The surface this binder covers is an extended strand at the N-terminus of ADP-ribose pyrophosphatase from Caldiarchaeum subterraneum, together with neighbouring loops. Along the strand, valines and a phenylalanine are interspersed with charged residues.

The target sequence: MRFVKEVVVHPGAVAVVPLLNESELVLVEQFRAAVGEVLVEVPAGTLENESPEECAARELEEETGYSAGSLKKIGEFYLAPGYSTELMHVYLAKNLRKTEGRNMPDEKISVITCGLEEAFEMVRSGRIRDAKSIAALSLARMFNERG

The starting design, a 94-residue minibinder: SLRLVPVTINIFIDGRPVETIRLEVAFEERDDDGDDERLRELVYRRVAQIVQAIVARLFRQGARYVLVRPDIEVNEREGTVTVTVAINISYDRL

Co-folded model of the target and the binder:
């Protein structure tokens, strides 16, 4: 009798909800080879021998060219525990400042600005269909509603 | 009843054998249809603990993610378990 289970062992990741102001946020677009599509997503990245907060700051700047005046952890979740150990740490970023080109954005990632209500409409319509982005946006909404 | 089950764990990294570990796990037999599944789960947890140290080292050495594929084979006649763990390293971003 045999039991075989292939698992992606992942060092962990962060997702960042970067608020430009009370009504607007920064999102990214990137091609996701596994599904063959360009997806609209929150900025996110893999931990590299650093704390989740350090990773959140680094990934935000690398992917969007913004640094954050504040980062607040607002939740965490397993992304796909049926086959992966990936734990996603979610941060809300505020007081964004555009950085000079010291940390050049990846050429394969496009940066977009949109309204918060527009982002939730994109979730409702399926324009945002990336699970971590939906979860992160939802956590940000719940966090703001509680104060 | 409590039994010590011999387990052999053969670890491969990128197709190359790197280690064989021989150990025993204490297993409570109930002589029902669930014994086989419970034993596999017990062995899986033990293997995961062993593999965790290996994988942590691989991340320190620059791995971006690691595929881990344990193949647990219970030999009911002999009362032993053989595990083959295939570990494949990726340096590419997910």
């Amino acid at each position: 009798m045999r039991f075989v289970k292939e698992v992606v062992v992942h060092p962990g990741a962060v997702a960042v909800v970067p608020l430009l102001n009370e009504s607007e946020l920064v999102l990214v677009e990137q091609f996701r080879a596994a599904v063959g599509e360009v997806l609209v997503e929150v900025p996110a990245g893999t931990l590299e021998n650093e704390s989740p907060e350090e990773c959140a700051a680094r990934e935000l700047e690398e992917e969007t060219g913004y640094s954050a005046g504040s980062l607040k952890k607002i939740g965490e979740f397993y992304l796909a525990p049926g086959y992966s150990t990936e734990l996603m740490h979610v941060y809300l970023a505020k007081n964004l400042r555009k950085t000079e080109g010291r940390n050049m954005p990846d050429e394969k990632i496009s940066v977009i600005t949109c309204g918060l209500e527009e982002a939730f409409e994109m979730v409702r319509s399926g324009r945002i269909r990336d699970a971590k982005s939906i979860a992160a946006l939802s956590l940000a909404r719940m966090f703001n509603e509680r104060g | 009843s409590l039994r010590l089950v011999p387990v052999t764990i053969n670890i491969f990294i990128d197709g190359r054998p790197v280690e064989t570990i021989r150990l025993e796990v204490a297993f409570e037999e109930r002589d029902d249809d669930g014994d086989d599944e419970r034993l596999r789960e017990l062995v899986y947890r033990r293997v995961a603990q062993i593999v965790q140290a290996i994988v942590a080292r691989l991340f320190r050495q620059g791995a971006r993610y690691v595929l881990v594929r344990p193949d647990i084979e219970v030999n009911e006649r002999e009362g032993t378990v053989t595990v083959t763990v295939a570990i494949n390293i990726s340096y590419d971003r997910l």

The binder's third strand pairs with the target's strand from Met1 to Val9, and its first helix lies alongside. All structures and effects on binding here are predictions from modelled interfaces, and none is measured. Each design is compared with its parent, the best design so far.

What happens with L94R, at the binder's C-terminus? The design is less likely to bind, by the model. Leu94 rests against the target's His10, whereas the arginine variant cannot be placed reliably. Trading a nonpolar contact for a charge may be responsible.

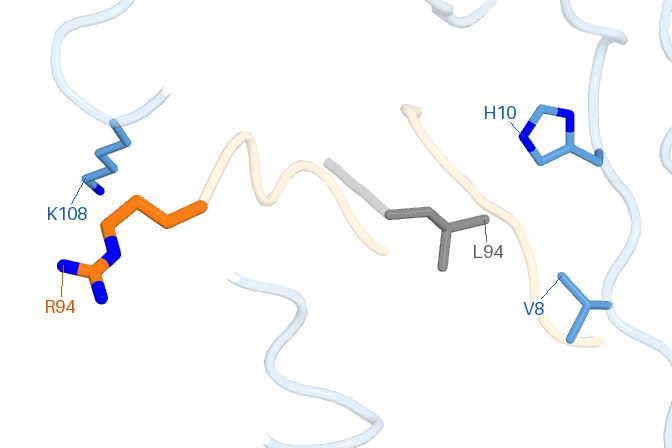
L94R laid onto the parent's pose near target Val8, His10 and Lys108, with the old side chain gray, the new one orange and target residues blue. In every panel, a dashed line is a polar contact in that particular model; the text goes by what most predictions agree on, which may be fewer bonds.

How does R69N fare in the pairing strand? It is a predicted loss. Arg69 sits near the like charge of the target's Arg2, but also lies across target Val4 and Glu6. Asparagine may be too short to do the same, though its pose is uncertain.

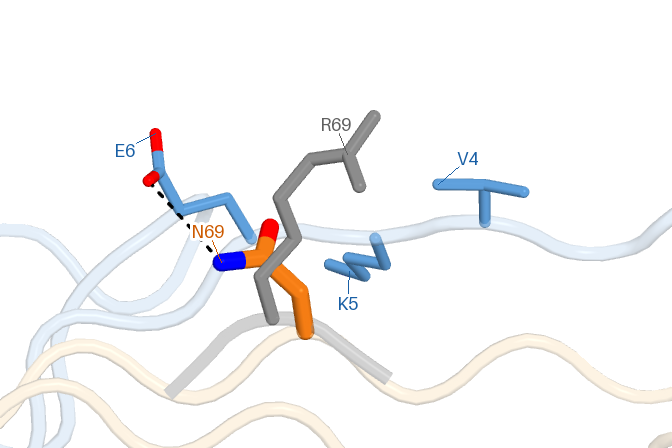
R69N beside target Val4, Lys5 and Glu6.

What about L67P, in the same strand? Binding becomes less likely, by the model. Leu67 touches the target's Val8, and with proline no dependable pose emerges. Proline lacks an amide hydrogen and restricts the backbone, so it plausibly distorts this stretch of strand.

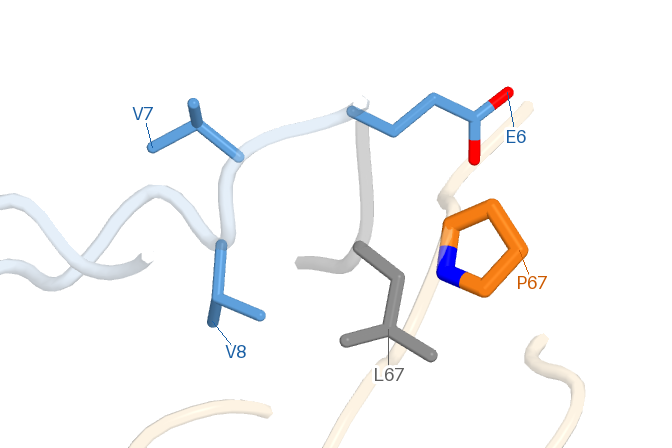
L67P beside target Glu6, Val7 and Val8.

Does D71V, further along the strand, make a difference? The prediction is about level, and the parent stays. Asp71 forms a salt bridge with the target's Arg2 and touches its Val4. The valine variant's placement is uncertain, so contacts cannot explain why it holds its ground.

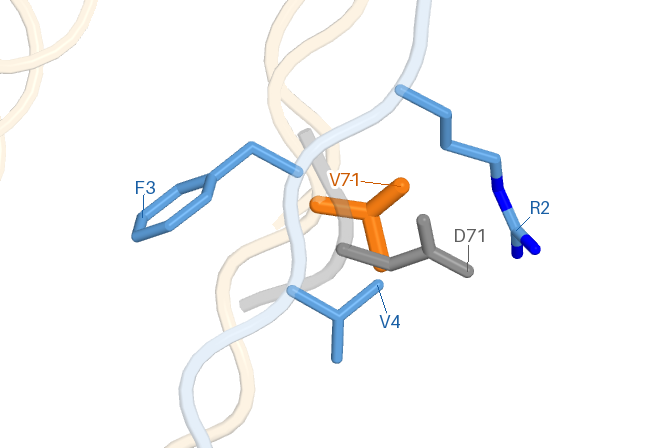
D71V beside target Arg2, Phe3 and Val4.

What comes of V66L, near the beginning of the strand? A predicted gain, and this design becomes the parent. Both residues make a backbone hydrogen bond with the target's Val9, but leucine also presses against that valine. Its extra reach probably buries more nonpolar surface.

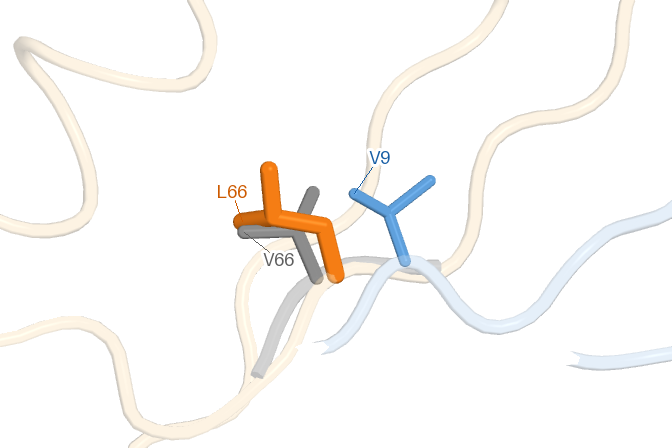
V66L beside target Val9.

And P70I, in the middle of the strand? Predicted binding is essentially unchanged, so the parent keeps proline. The backbone hydrogen bond to the target's Lys5 persists. Elsewhere, binder Arg69 gains a salt bridge with target Glu6 while binder Leu94 leaves target His10, shifts that may cancel.

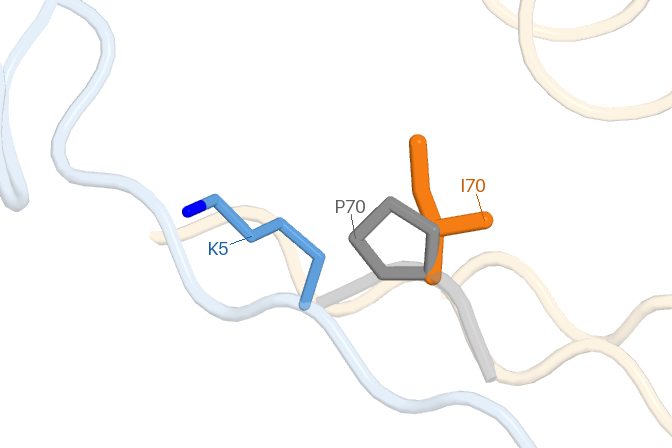
P70I beside target Lys5.

What does R60L do in the binder's helix? It brings a large predicted loss. Arg60 only grazes the target's Asn49, and the leucine variant has no reliable pose. So faint a contact does not account for so large an effect.

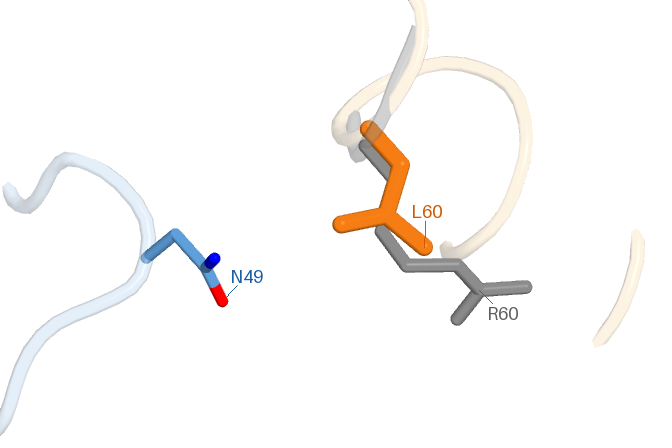
R60L beside target Asn49.

How does the helix take V55A? The design is more likely to bind, by the model, and alanine is carried forward. Either residue only brushes the target's Val9, while binder Tyr44 and Leu67 lose their packing against target Phe3 and Val8, respectively. The contacts leave this gain unexplained.

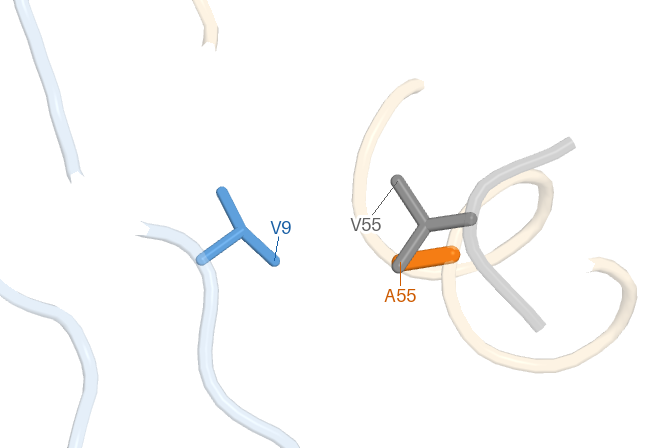
V55A beside target Val9.

What follows from R40I, earlier in the helix? It gives a predicted gain and joins the parent. Arg40 lies against the target's Phe3, and isoleucine meets both Phe3 and Met1. Binder Tyr44 returns to target Phe3, although binder Glu73 leaves target Arg2. A nonpolar side chain seems better suited to this greasy patch.

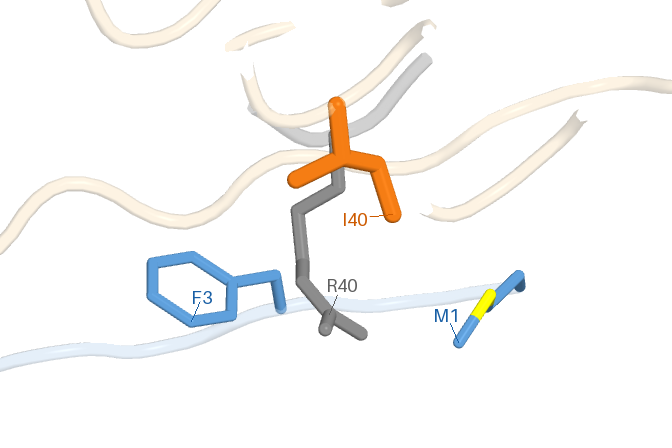
R40I beside target Met1 and Phe3.

What if D71E lengthens the acid on the strand? The model makes binding less likely. Glutamate keeps the salt bridge to the target's Arg2 and the contact with its Val4, and adds packing against that arginine. However, binder Ile40 loses target Met1, and binder Tyr44 and Ile72 stop packing against target Phe3, which probably outweighs the addition.

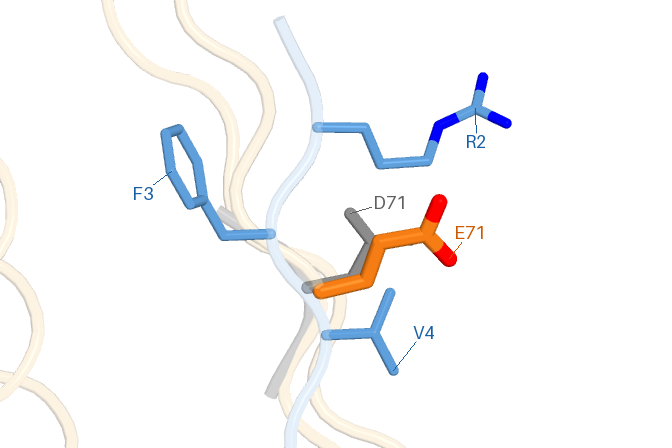
D71E beside target Arg2, Phe3 and Val4.

Where does I72E, at the next position, lead? To a large predicted loss. Ile72 makes a backbone hydrogen bond with the target's Phe3 and nestles against it, whereas glutamate merely skims target Met1 and Phe3. Binder Pro70 also loses its hydrogen bond to target Lys5, and binder Ile40 and Asp71 part from target Met1 and Val4. A charge beside the nonpolar patch appears to loosen the strand pairing.

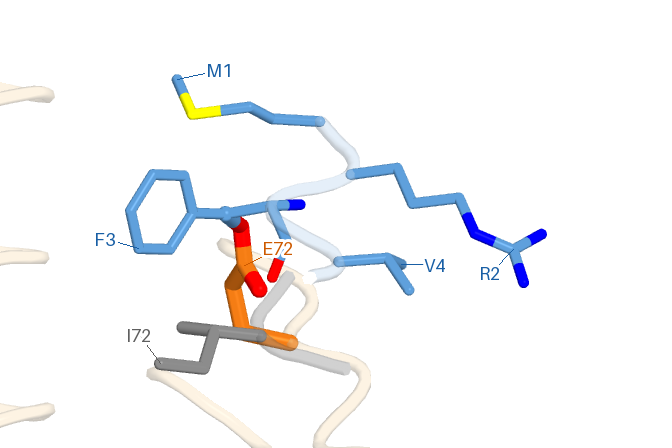
I72E beside target Met1, Arg2, Phe3 and Val4.

How do Y44H in the helix and L67A in the strand fare together? They are a predicted loss. Histidine still meets the target's Phe3, as tyrosine does, and the faint contacts of binder position 67 shift from target Val7 and Val8 to Glu6 and Val7. The smaller side chains may bury less surface, but neither change can be singled out.

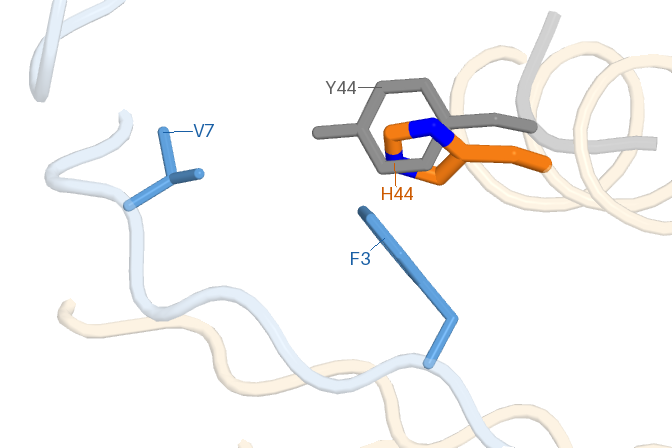
Y44H beside target Phe3 and Val7.

What of L66V with R69M, both in the strand? This design is less likely to bind, by the model. Valine retains leucine's hydrogen bond and packing with the target's Val9, and methionine touches target Val4 as arginine does. The contacts show no clear cause; undoing the earlier gain from leucine may contribute, but so may losing arginine.

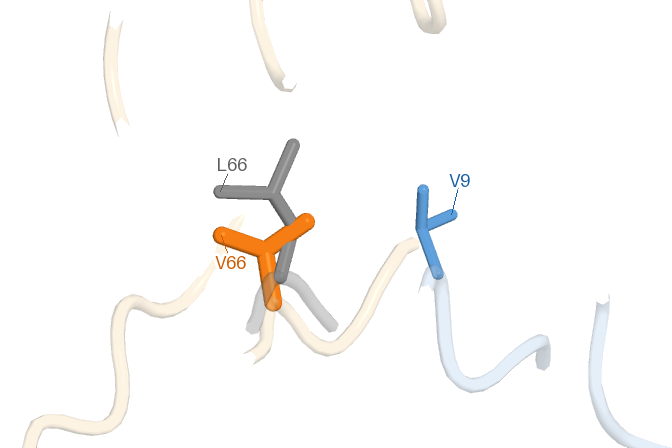
L66V beside target Val9.

What results when F59T in the helix accompanies I72L in the strand? Binding is far less likely, by the model. Phe59 covers the target's Val9, His10 and Pro11, while threonine scarcely reaches target Pro11 and Asn49. Leu72 preserves isoleucine's hydrogen bond and packing with target Phe3. That points toward the missing aromatic ring, although neither change is tested alone.

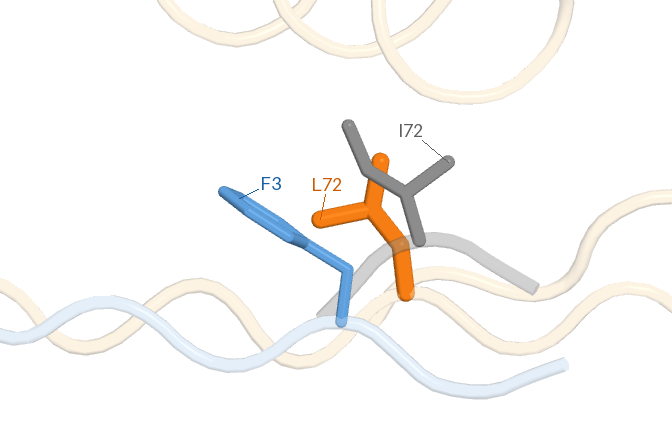
I72L beside target Phe3.

And L67Y in the strand with L94I at the C-terminus? The pair gives a predicted loss. Tyrosine settles against the target's Val8, which Leu67 only brushes in this parent. Ile94 holds no consistent contact, where leucine lightly touches target Val8 and His10. These modest shifts do not reveal which change is responsible.

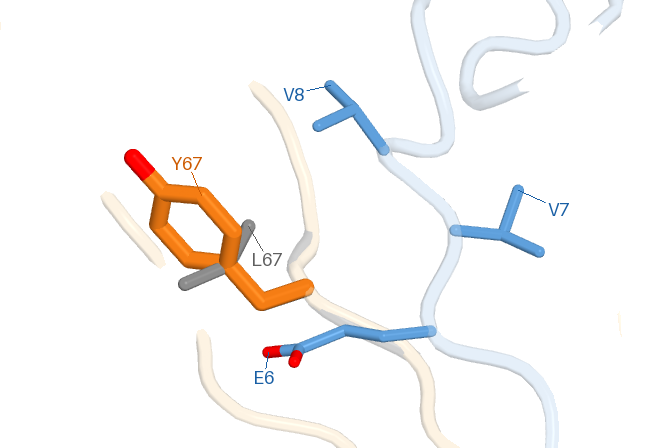
L67Y beside target Glu6, Val7 and Val8.

What happens when the strand takes P70I and D71E at once? The design is more likely to bind, by the model, and both changes enter the parent. Ile70 keeps the backbone hydrogen bond to the target's Lys5, and binder Tyr44 now also leans on that lysine. Glu71 retains the salt bridge to target Arg2 and the contact with Val4, while adding packing against the arginine. Alone, P70I is neutral on an earlier parent and D71E is a loss on this one, so removing proline may let the strand accommodate the longer acid.

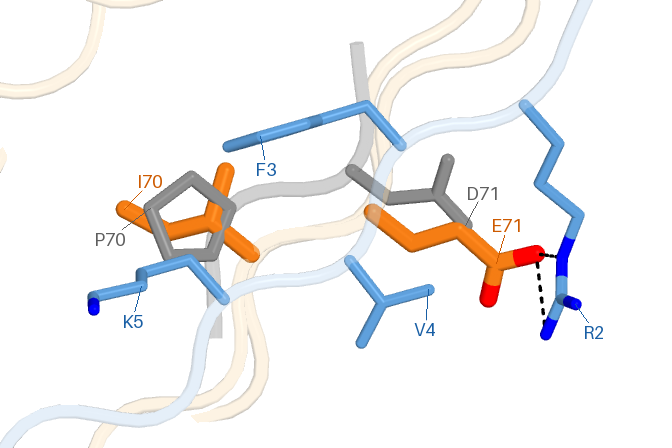
P70I and D71E beside target Arg2, Phe3, Val4 and Lys5.

What is the effect of V68F, also in the strand? The predicted loss is large. Like valine, phenylalanine makes a backbone hydrogen bond with the target's Val7 and touches its Val9, and binder Leu67 even regains packing against target Val8. The ring may crowd its surroundings, but the contacts do not explain the result.

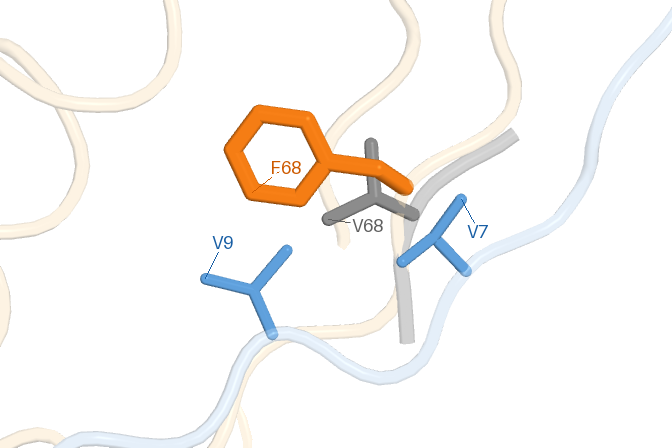
V68F beside target Val7 and Val9.

The best design overall carries R40I, V55A, V66L, P70I and D71E. By the model, it is far more likely to bind than the starting design, and its interface is predicted with confidence.

Its sequence: SLRLVPVTINIFIDGRPVETIRLEVAFEERDDDGDDERLIELVYRRVAQIVQAIAARLFRQGARYLLVRIEIEVNEREGTVTVTVAINISYDRL

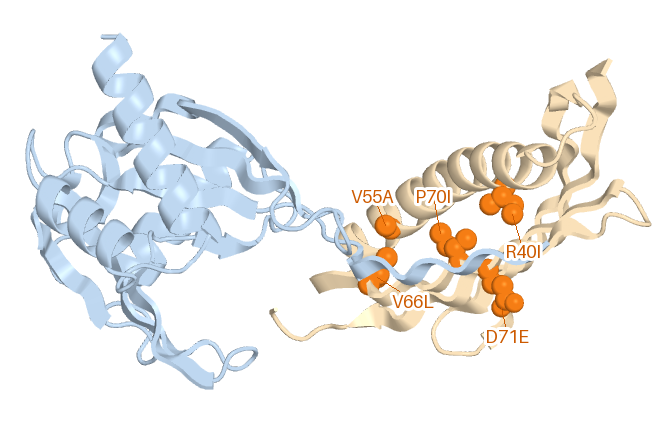
The final complex, with the target pale blue, the binder pale orange and side chains that differ from the start as orange spheres.

What, then, does this target want? The predictions favor a paired strand, with binder positions 66, 68, 70, 72 and 74 making backbone hydrogen bonds to target Val9, Val7, Lys5, Phe3 and Met1, respectively. They also favor hydrophobic cover at both ends. Binder Ile40, Tyr44 and Ile72 gather around the target's Phe3, with Ile40 reaching its Met1, while binder Phe59, Leu66 and Val68 surround the target's Val9. Charged side chains fit where they have partners: binder Arg64 with target Glu48, binder Arg69 with target Glu6, and binder Glu71 with target Arg2, the last preferred over aspartate only alongside Ile70.

In the binder's helix, the predictions prefer a small residue at 55 and arginine at 60, for reasons the contacts leave open. They weigh against proline at binder position 67, a bulky ring at 68, asparagine at 69, an acid at 72, arginine at 94 and, less certainly, giving up the aromatic ring at 59.